# A nanobody against a Nitrobacteraceae STAS-like domain

This site offers a binder a mixed surface. A few leucine and valine side chains lie on helices among asparagine, glutamine, threonine and charged residues, with a serine- and glycine-containing loop nearby. The chemical problem is to cover the nonpolar patches without depriving their polar neighbours of hydrogen-bond partners.

The target is a STAS-like domain-containing protein from Nitrobacteraceae, and the sequence may represent just one domain of it. The binder is a 119-residue nanobody (VHH). All structures and binding effects here are computed rather than measured, and may be mistaken.

Target sequence: MVMEMRERIVVARTSGRADTAEQGSRLYDALCNALARRDVIVELDFQSITTATSSFANLAFVQLLTRWPLAELKHRLRVVNSTRQINEMIKSRLEREGNSGKAVA

Starting nanobody: QVQLVESGGGLVQAGGSLRLSCAASGSISSINSTGWYRQAPGKQRELVATILSGGRTVYADSVKGRFTISRDNAKNTVYLQMNSLKPEDTAVYYCRHFYVTADTARSYWGQGTQVTVSS

Residues are numbered sequentially along each chain, without an antibody numbering scheme. Every swap is in the binder, and each candidate is made from and compared with the parent, the best design up to that point.

## The CDR loops along the target helix

Ile31→Leu/Phe98→Asn is predicted to be deleterious. In the parent, CDR1 residue Ile31 rests against target Gln63, while CDR3 residue Phe98 lies across target Val62, Leu65, Thr66 and Glu97. The candidate yields no reliable binding geometry. Replacing a broad ring with a small polar amide plausibly leaves that patch poorly covered, though the leucine may share the blame. The starting design remains the parent.

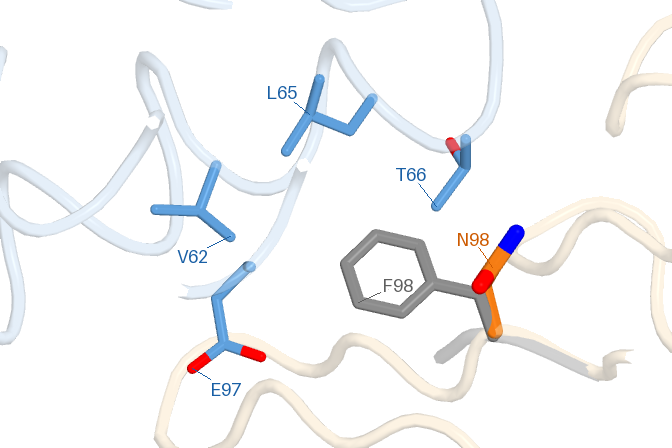
Phe98→Asn laid onto the parent's pose near target Val62, Leu65, Thr66 and Glu97, with the old side chain in gray, the new one in orange and target residues in blue. Dashes in these pictures mark polar contacts in a single prediction; some don't hold up in repeat predictions, and the text doesn't count them.

With Leu52→Phe, the modelled interaction gets stronger. The CDR2 leucine contacts target Thr66 and Arg67; phenylalanine keeps these and extends to target Trp68 and Pro69. The wider nonpolar contact probably outweighs the loss of a backbone hydrogen bond between binder Thr101 and target Asn58. This candidate becomes the parent.

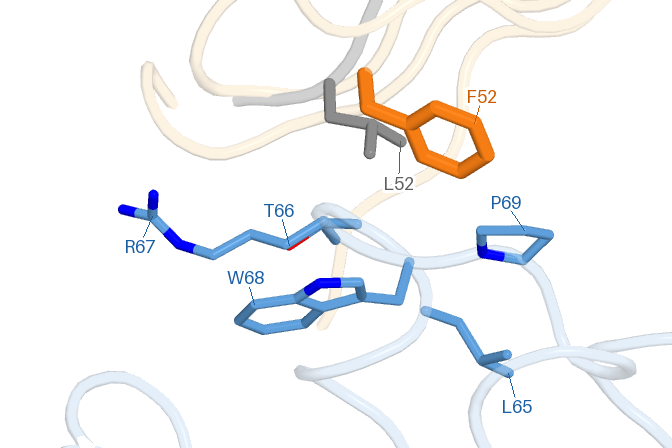
Leu52→Phe beside target Thr66, Arg67, Trp68 and Pro69.

Val100→Ile gives lower predicted affinity. The CDR3 valine nestles among target Asn58, Val62 and Gln63, and with isoleucine the model cannot place the binder with confidence. An extra methylene may be hard to accommodate as this parent sits on the helix, but no contacts are available to confirm that. Valine stays.

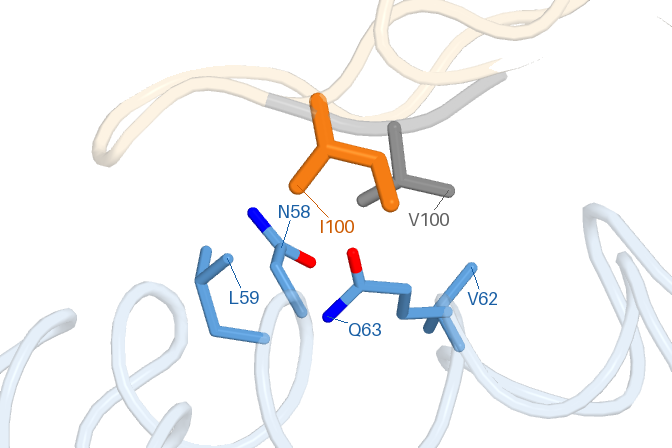
Val100→Ile among target Asn58, Leu59, Val62 and Gln63.

Arg96→Glu/Phe98→Met is predicted to be strongly deleterious. In the parent's CDR3, Arg96 hydrogen-bonds to target Ser100, and Phe98 covers target Leu65, Thr66 and Glu97. No dependable complex emerges after the swaps. One puts a negative charge near target Glu97 and the other trades a flat ring for a flexible chain, so either could be responsible. Neither is kept.

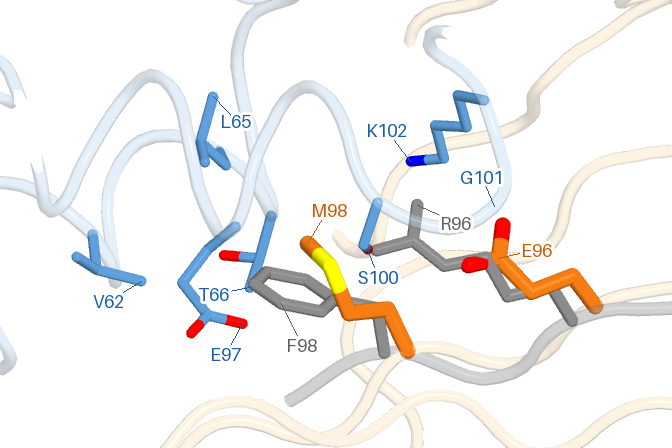
Arg96→Glu/Phe98→Met near target Leu65, Thr66, Glu97 and Ser100.

The modelled interaction gets much weaker with Ser53→Asn/Ala102→Met, and the pair is dropped. Binder Ser53, in CDR2, lies against target Thr66 and shares a backbone-to-backbone hydrogen bond with it. Binder Ala102, in CDR3, uses its backbone to bond to target Asn58. Such bonds require a close approach, which bulkier side chains could obstruct. The candidate's own pose is too uncertain to show whether that happens at either position.

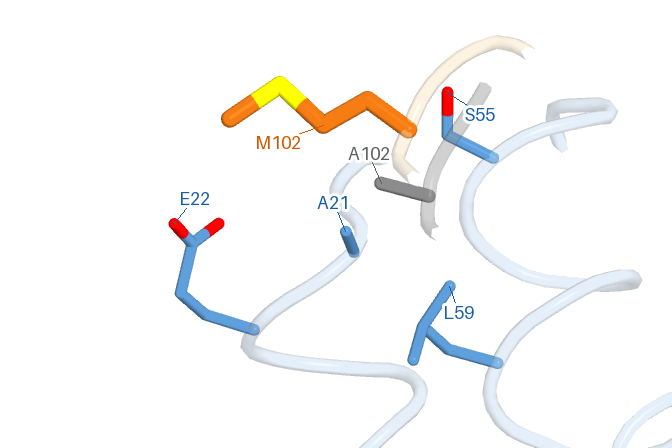
Ala102→Met near target Ala21, Glu22, Ser55 and Leu59.

## CDR2, CDR3 and the rim of the site

Asn32→Ser/Asp103→Arg is predicted to be neutral. Binder position 32 in CDR1 only grazes target Thr66 before and after, and the same holds for position 103 in CDR3 and target Asn58. Binder Ser53 exchanges its packing against target Thr66 for a hydrogen bond to that residue's backbone. Both swapped positions are peripheral in this pose, which may be why even a charge reversal passes unnoticed. The parent is retained.

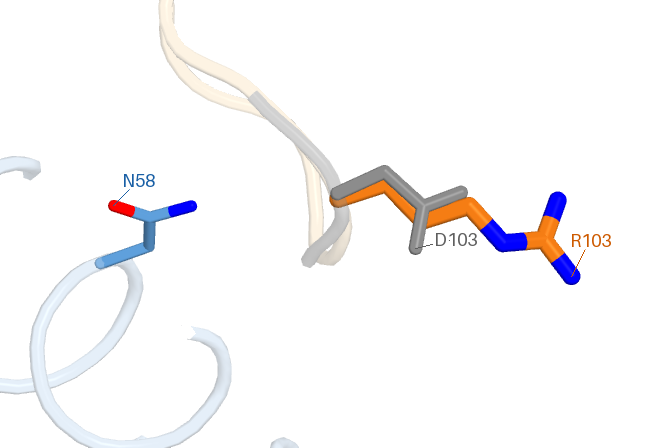
Asp103→Arg next to target Asn58.

For Ser53→Pro/Arg56→Leu/Ala102→Ser, predicted affinity is far lower. The parent has backbone hydrogen bonds from binder Ser53 to target Thr66 and from binder Ala102 to target Asn58, plus a salt bridge between CDR2 Arg56 and target Glu72. Proline constrains the backbone and lacks an amide hydrogen, leucine cannot form a salt bridge, and serine adds a hydroxyl near the helix. The binder finds no settled position, and the three effects cannot be separated. All are discarded.

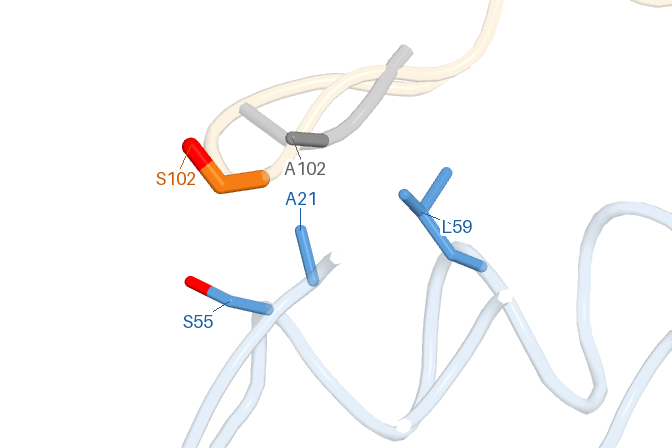
Ala102→Ser near target Ala21, Ser55 and Leu59.

Phe52→Trp makes the modelled interaction much weaker. Binder Phe52 fits along the target stretch from Thr66 to Pro69, whereas the tryptophan version has no trustworthy docking arrangement. Since phenylalanine improves on leucine here, the inference is that shape matters as well as area, and the fused rings of an indole may exceed the available room. Phenylalanine stays.

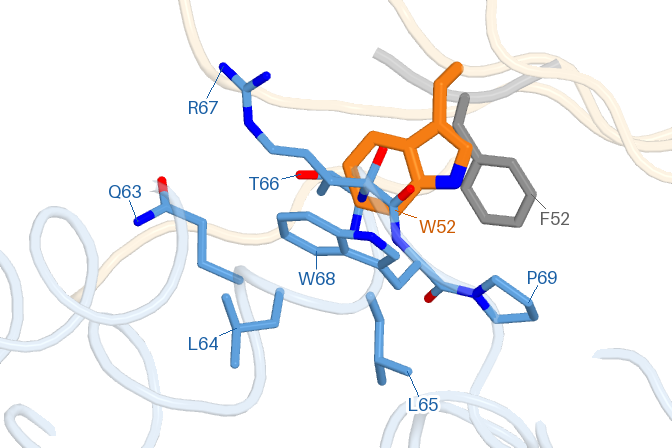
Phe52→Trp laid onto the parent's pose, alongside target Thr66, Arg67, Trp68 and Pro69.

Val100→His is predicted to be highly deleterious and is not adopted. The valine's contacts with target Asn58, Val62 and Gln63 give way to an unresolved complex. Histidine is wider and more polar, and would need hydrogen-bond partners in suitable orientations, so it is probably a poor match for a spot beside target Val62.

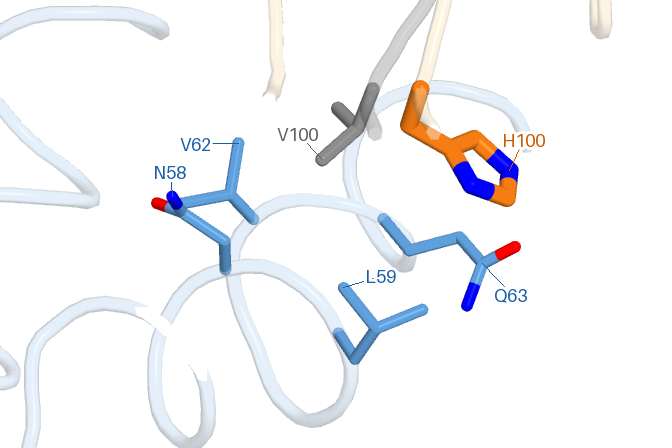
Val100→His among target Asn58, Leu59, Val62 and Gln63.

Predicted affinity is much lower for Phe52→Pro/Ser53→Gly/Phe98→Tyr. In the parent, all three binder residues touch target Thr66, with Phe52 also reaching target Pro69 and Phe98 reaching target Leu65 and Glu97. The candidate cannot be positioned reliably. Proline and glycine remove a ring and may reshape CDR2, while tyrosine adds a hydroxyl that could be costly to bury. No single swap can be blamed, and the parent stands.

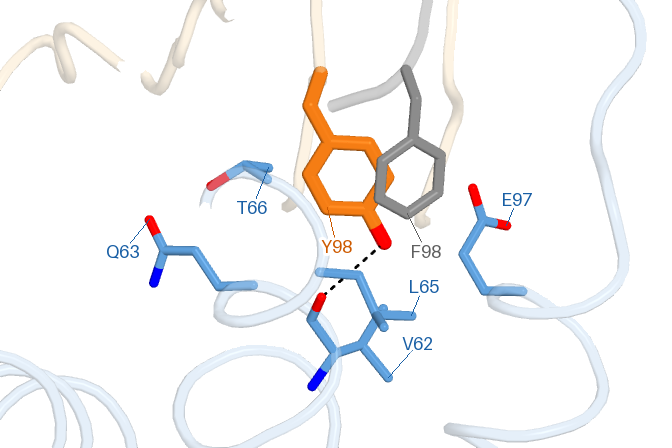
Phe98→Tyr near target Val62, Leu65, Thr66 and Glu97.

Arg56→Pro/Asp103→Ser weakens the modelled interaction. The salt bridge from binder Arg56 to target Glu72 disappears, and proline makes no consistent contact in its place. Binder Ser53 also stops resting against target Thr66. Since binder position 103 merely brushes target Asn58 with either side chain, the CDR2 swap is the likelier cause, though it is not tested alone. Both are set aside.

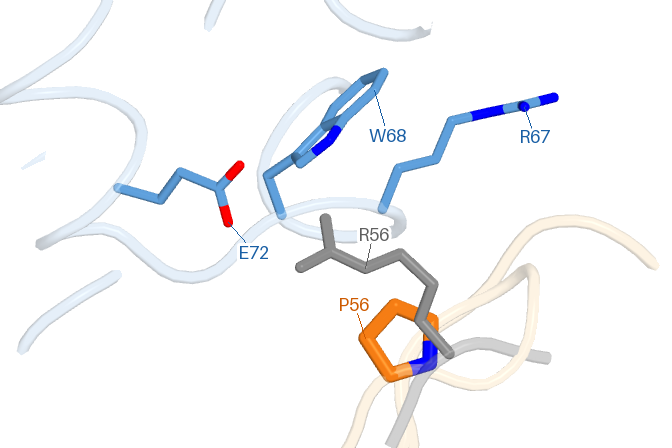
Arg56→Pro near target Arg67, Trp68 and Glu72.

## CDR3 from target Leu59 to target Glu97

Ile31→Phe/Phe98→Trp is predicted to be beneficial. Binder Ile31 has only marginal contact with target Tyr28 and Thr66 in this parent, and Phe31 has no persistent partner. Binder Phe98 covers target Leu65, Thr66 and Glu97; tryptophan retains Leu65 and hydrogen-bonds to the backbone of Glu97. An indole offers both a nonpolar face and an NH donor, which seems well matched to this mixed surface.

The pose also shifts. Binder Tyr37, in the framework, meets target Ser100. Binder Arg96 gives up its bond to that serine, bonds instead to the backbone of the target's own Arg96, and leans against target Glu97. Binder Val100 loses touch with target Asn58 and Val62. The contacts point toward Trp98, but the gain belongs to the pair, and both swaps enter the parent.

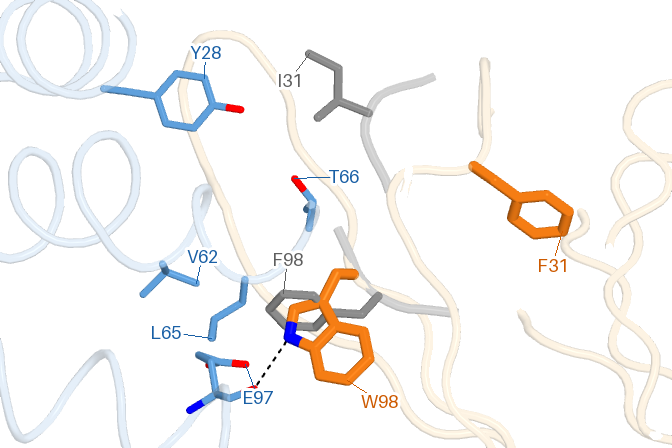
Ile31→Phe/Phe98→Trp with target Tyr28, Leu65, Thr66 and Glu97.

On this parent, Val100→Ile leaves predicted affinity about unchanged. Valine contacts target Gln63, and isoleucine adds target Leu59 as the binder moves. In the framework, binder Arg45 gains target Gly101 and Leu47 gains target Arg67, while CDR2 Thr50 bonds to the backbone of target Thr66. Against that, binder Ser33 loses target Thr66, Tyr37 loses target Ser100, and Phe52 loses target Trp68. These changes appear to cancel, and the swap is not carried forward. Its earlier penalty suggests that the room at position 100 depends on the rest of the binder.

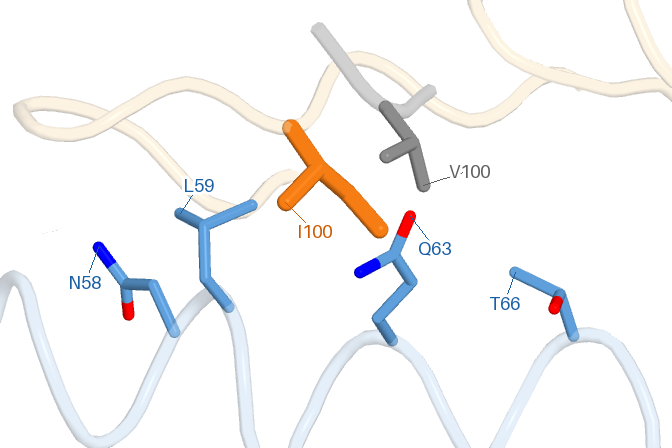
Val100→Ile beside target Asn58, Leu59, Gln63 and Thr66.

Phe52→Met/Asp103→Glu/Ser107→Lys is predicted to be severely deleterious. In the parent, Phe52 spans target Thr66 through Pro69, Asp103 skims target Ala21 and Leu59, and CDR3 Ser107 hydrogen-bonds to target Glu97 through both backbone and side chain. The candidate produces no credible pose. Lysine might look attractive beside a glutamate, but its long chain is unlikely to reproduce serine's short-range geometry, and losing the CDR2 ring could matter as much. The parent is unchanged.

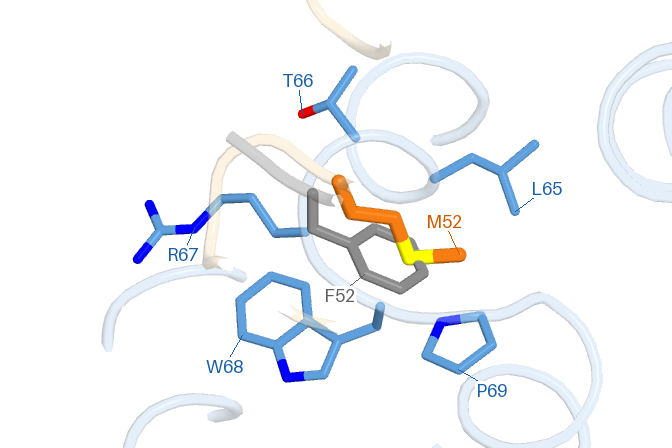
Phe52→Met alongside target Thr66, Arg67, Trp68 and Pro69.

With Asp103→Thr/Thr104→Gln, the modelled interaction becomes far weaker, so the pair is rejected. Both CDR3 residues only skim target Leu59 in the parent, Asp103 also grazing target Ala21, yet the candidate has no well-defined placement. These faint contacts do not explain so large an effect; a change in loop conformation is one possibility.

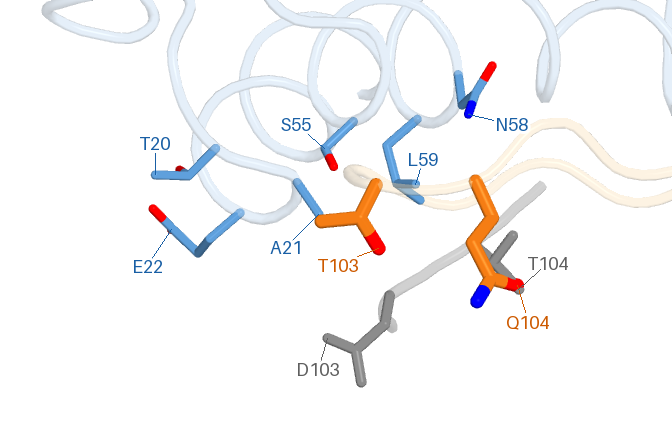
Asp103→Thr/Thr104→Gln laid onto the parent's pose near target Ala21, Ser55, Asn58 and Leu59.

## Around target Thr66 and Asn58

Ser33→Ala lowers predicted affinity. This CDR1 position rests against target Thr66 with or without its hydroxyl, but the binder shifts. Binder Thr50 gains a bond to the backbone of target Thr66, and salt bridges form from framework Asp61 to target Arg38 and from binder Arg96 to target Glu97. Binder Tyr37 leaves target Ser100, and Phe52 leaves target Trp68 and Pro69. This mixed exchange does not clearly account for the decline. The parent keeps serine.

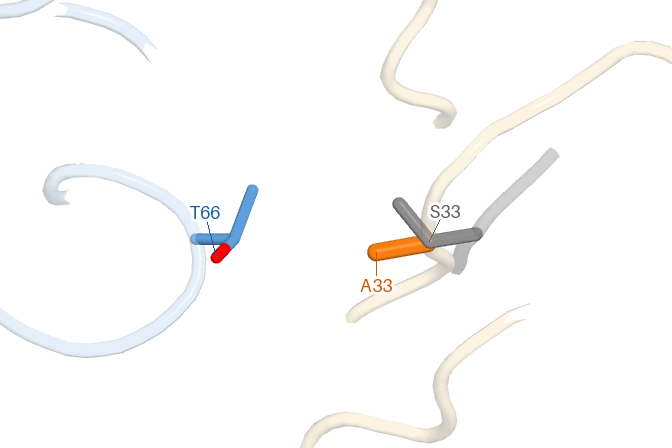
Ser33→Ala beside target Thr66, with the parent laid onto the candidate's pose.

Ser33→Ala/Val100→Ile/Asp103→Thr strengthens the modelled interaction. Binder Ala33 maintains the contact with target Thr66. Where Val100 contacts only target Gln63, Ile100 also engages target Asn58 and Val62. Position 103 stays peripheral, moving from the edge of target Ala21 and Leu59 to that of target Asn58. In the shifted pose, binder Arg45 lies against target Gly101 and bonds to its backbone, and binder Leu47 meets target Arg67. Binder Tyr37 again loses target Ser100, and Phe52 loses target Trp68 and Pro69.

On the same parent, Ala33 alone is predicted to be deleterious and Ile100 alone neutral, while Thr103 has appeared only in a strongly deleterious pair. The three may together let CDR3 sit more snugly on the helix, but none can claim the gain individually. All three pass into the parent.

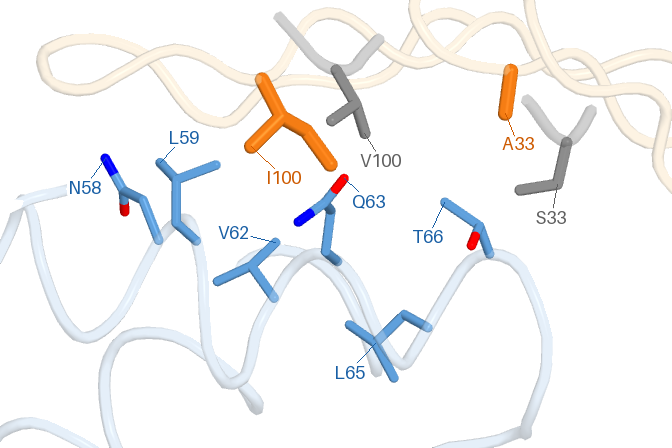
Ser33→Ala/Val100→Ile against target Asn58, Val62, Gln63 and Thr66.

Trp98→Tyr/Thr104→His/Ala105→Met brings much lower predicted affinity. In the parent's CDR3, Trp98 covers target Leu65, Thr66 and Glu97, Thr104 grazes target Asn58, and Ala105 tucks against target Asn58 and Val62. The model gives no convincing complex for the candidate. Methionine may crowd a space suited to a methyl group, and tyrosine may cover less than the indole, but the causes are entangled. The swaps are not kept.

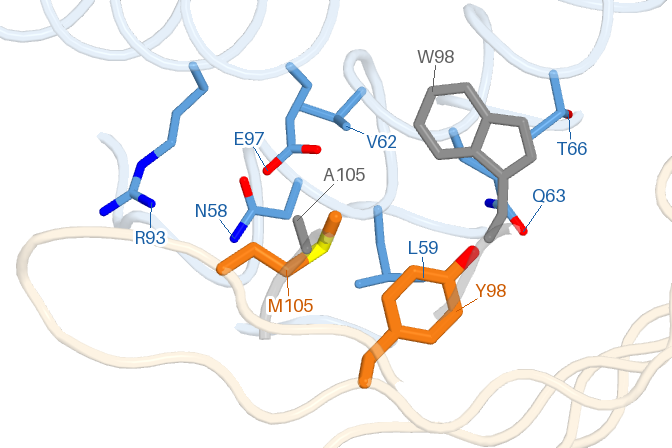
Trp98→Tyr/Ala105→Met near target Asn58, Val62, Thr66 and Glu97.

## The interface as a whole

The best design overall carries Ile31→Phe/Ser33→Ala/Leu52→Phe/Phe98→Trp/Val100→Ile/Asp103→Thr. Its predicted affinity is far higher than that of the starting nanobody, and its interface is modelled with confidence.

Final nanobody: QVQLVESGGGLVQAGGSLRLSCAASGSISSFNATGWYRQAPGKQRELVATIFSGGRTVYADSVKGRFTISRDNAKNTVYLQMNSLKPEDTAVYYCRHWYITATTARSYWGQGTQVTVSS

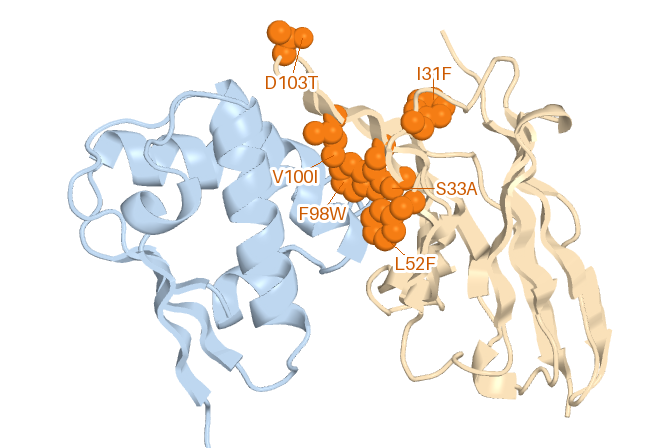
The whole final complex, with the target in pale blue, the binder in pale orange and the side chains that differ from the start as orange spheres.

The predictions favor a binder that covers the target helix from Asn58 to Arg67 with well-fitted nonpolar side chains. Binder position 52 prefers phenylalanine against target Thr66 and Arg67, over either leucine or tryptophan. Position 98 suits a large aromatic residue across target Leu65, Thr66 and Glu97, with tryptophan in the best design. Position 100 wants a branched aliphatic side chain by target Val62 and Gln63, the choice of valine or isoleucine depending on the other swaps. Small residues at binder positions 33, 53, 102 and 105 appear to allow a close approach, though most of that evidence comes from combined swaps.

Polar contacts frame this core in the modelled complex. Binder Arg96 and Ser107 engage target Glu97, the backbone of binder Thr101 and Ala102 bonds to target Asn58, and binder Thr50 bonds to the backbone of target Thr66. The framework contributes too, with Arg45 and Trp109 at the target's Ser100–Gly101 loop and Asp61 paired with target Arg38.

The predictions disfavor histidine at binder position 100 and tryptophan at 52. Less directly, they argue against prolines in CDR2, non-aromatic residues at 98, an acid at 96 and added bulk where CDR3 hugs the helix. Because the pose can shift, they also favor judging each swap together with its neighbours, since one that is deleterious alone can belong to a beneficial combination.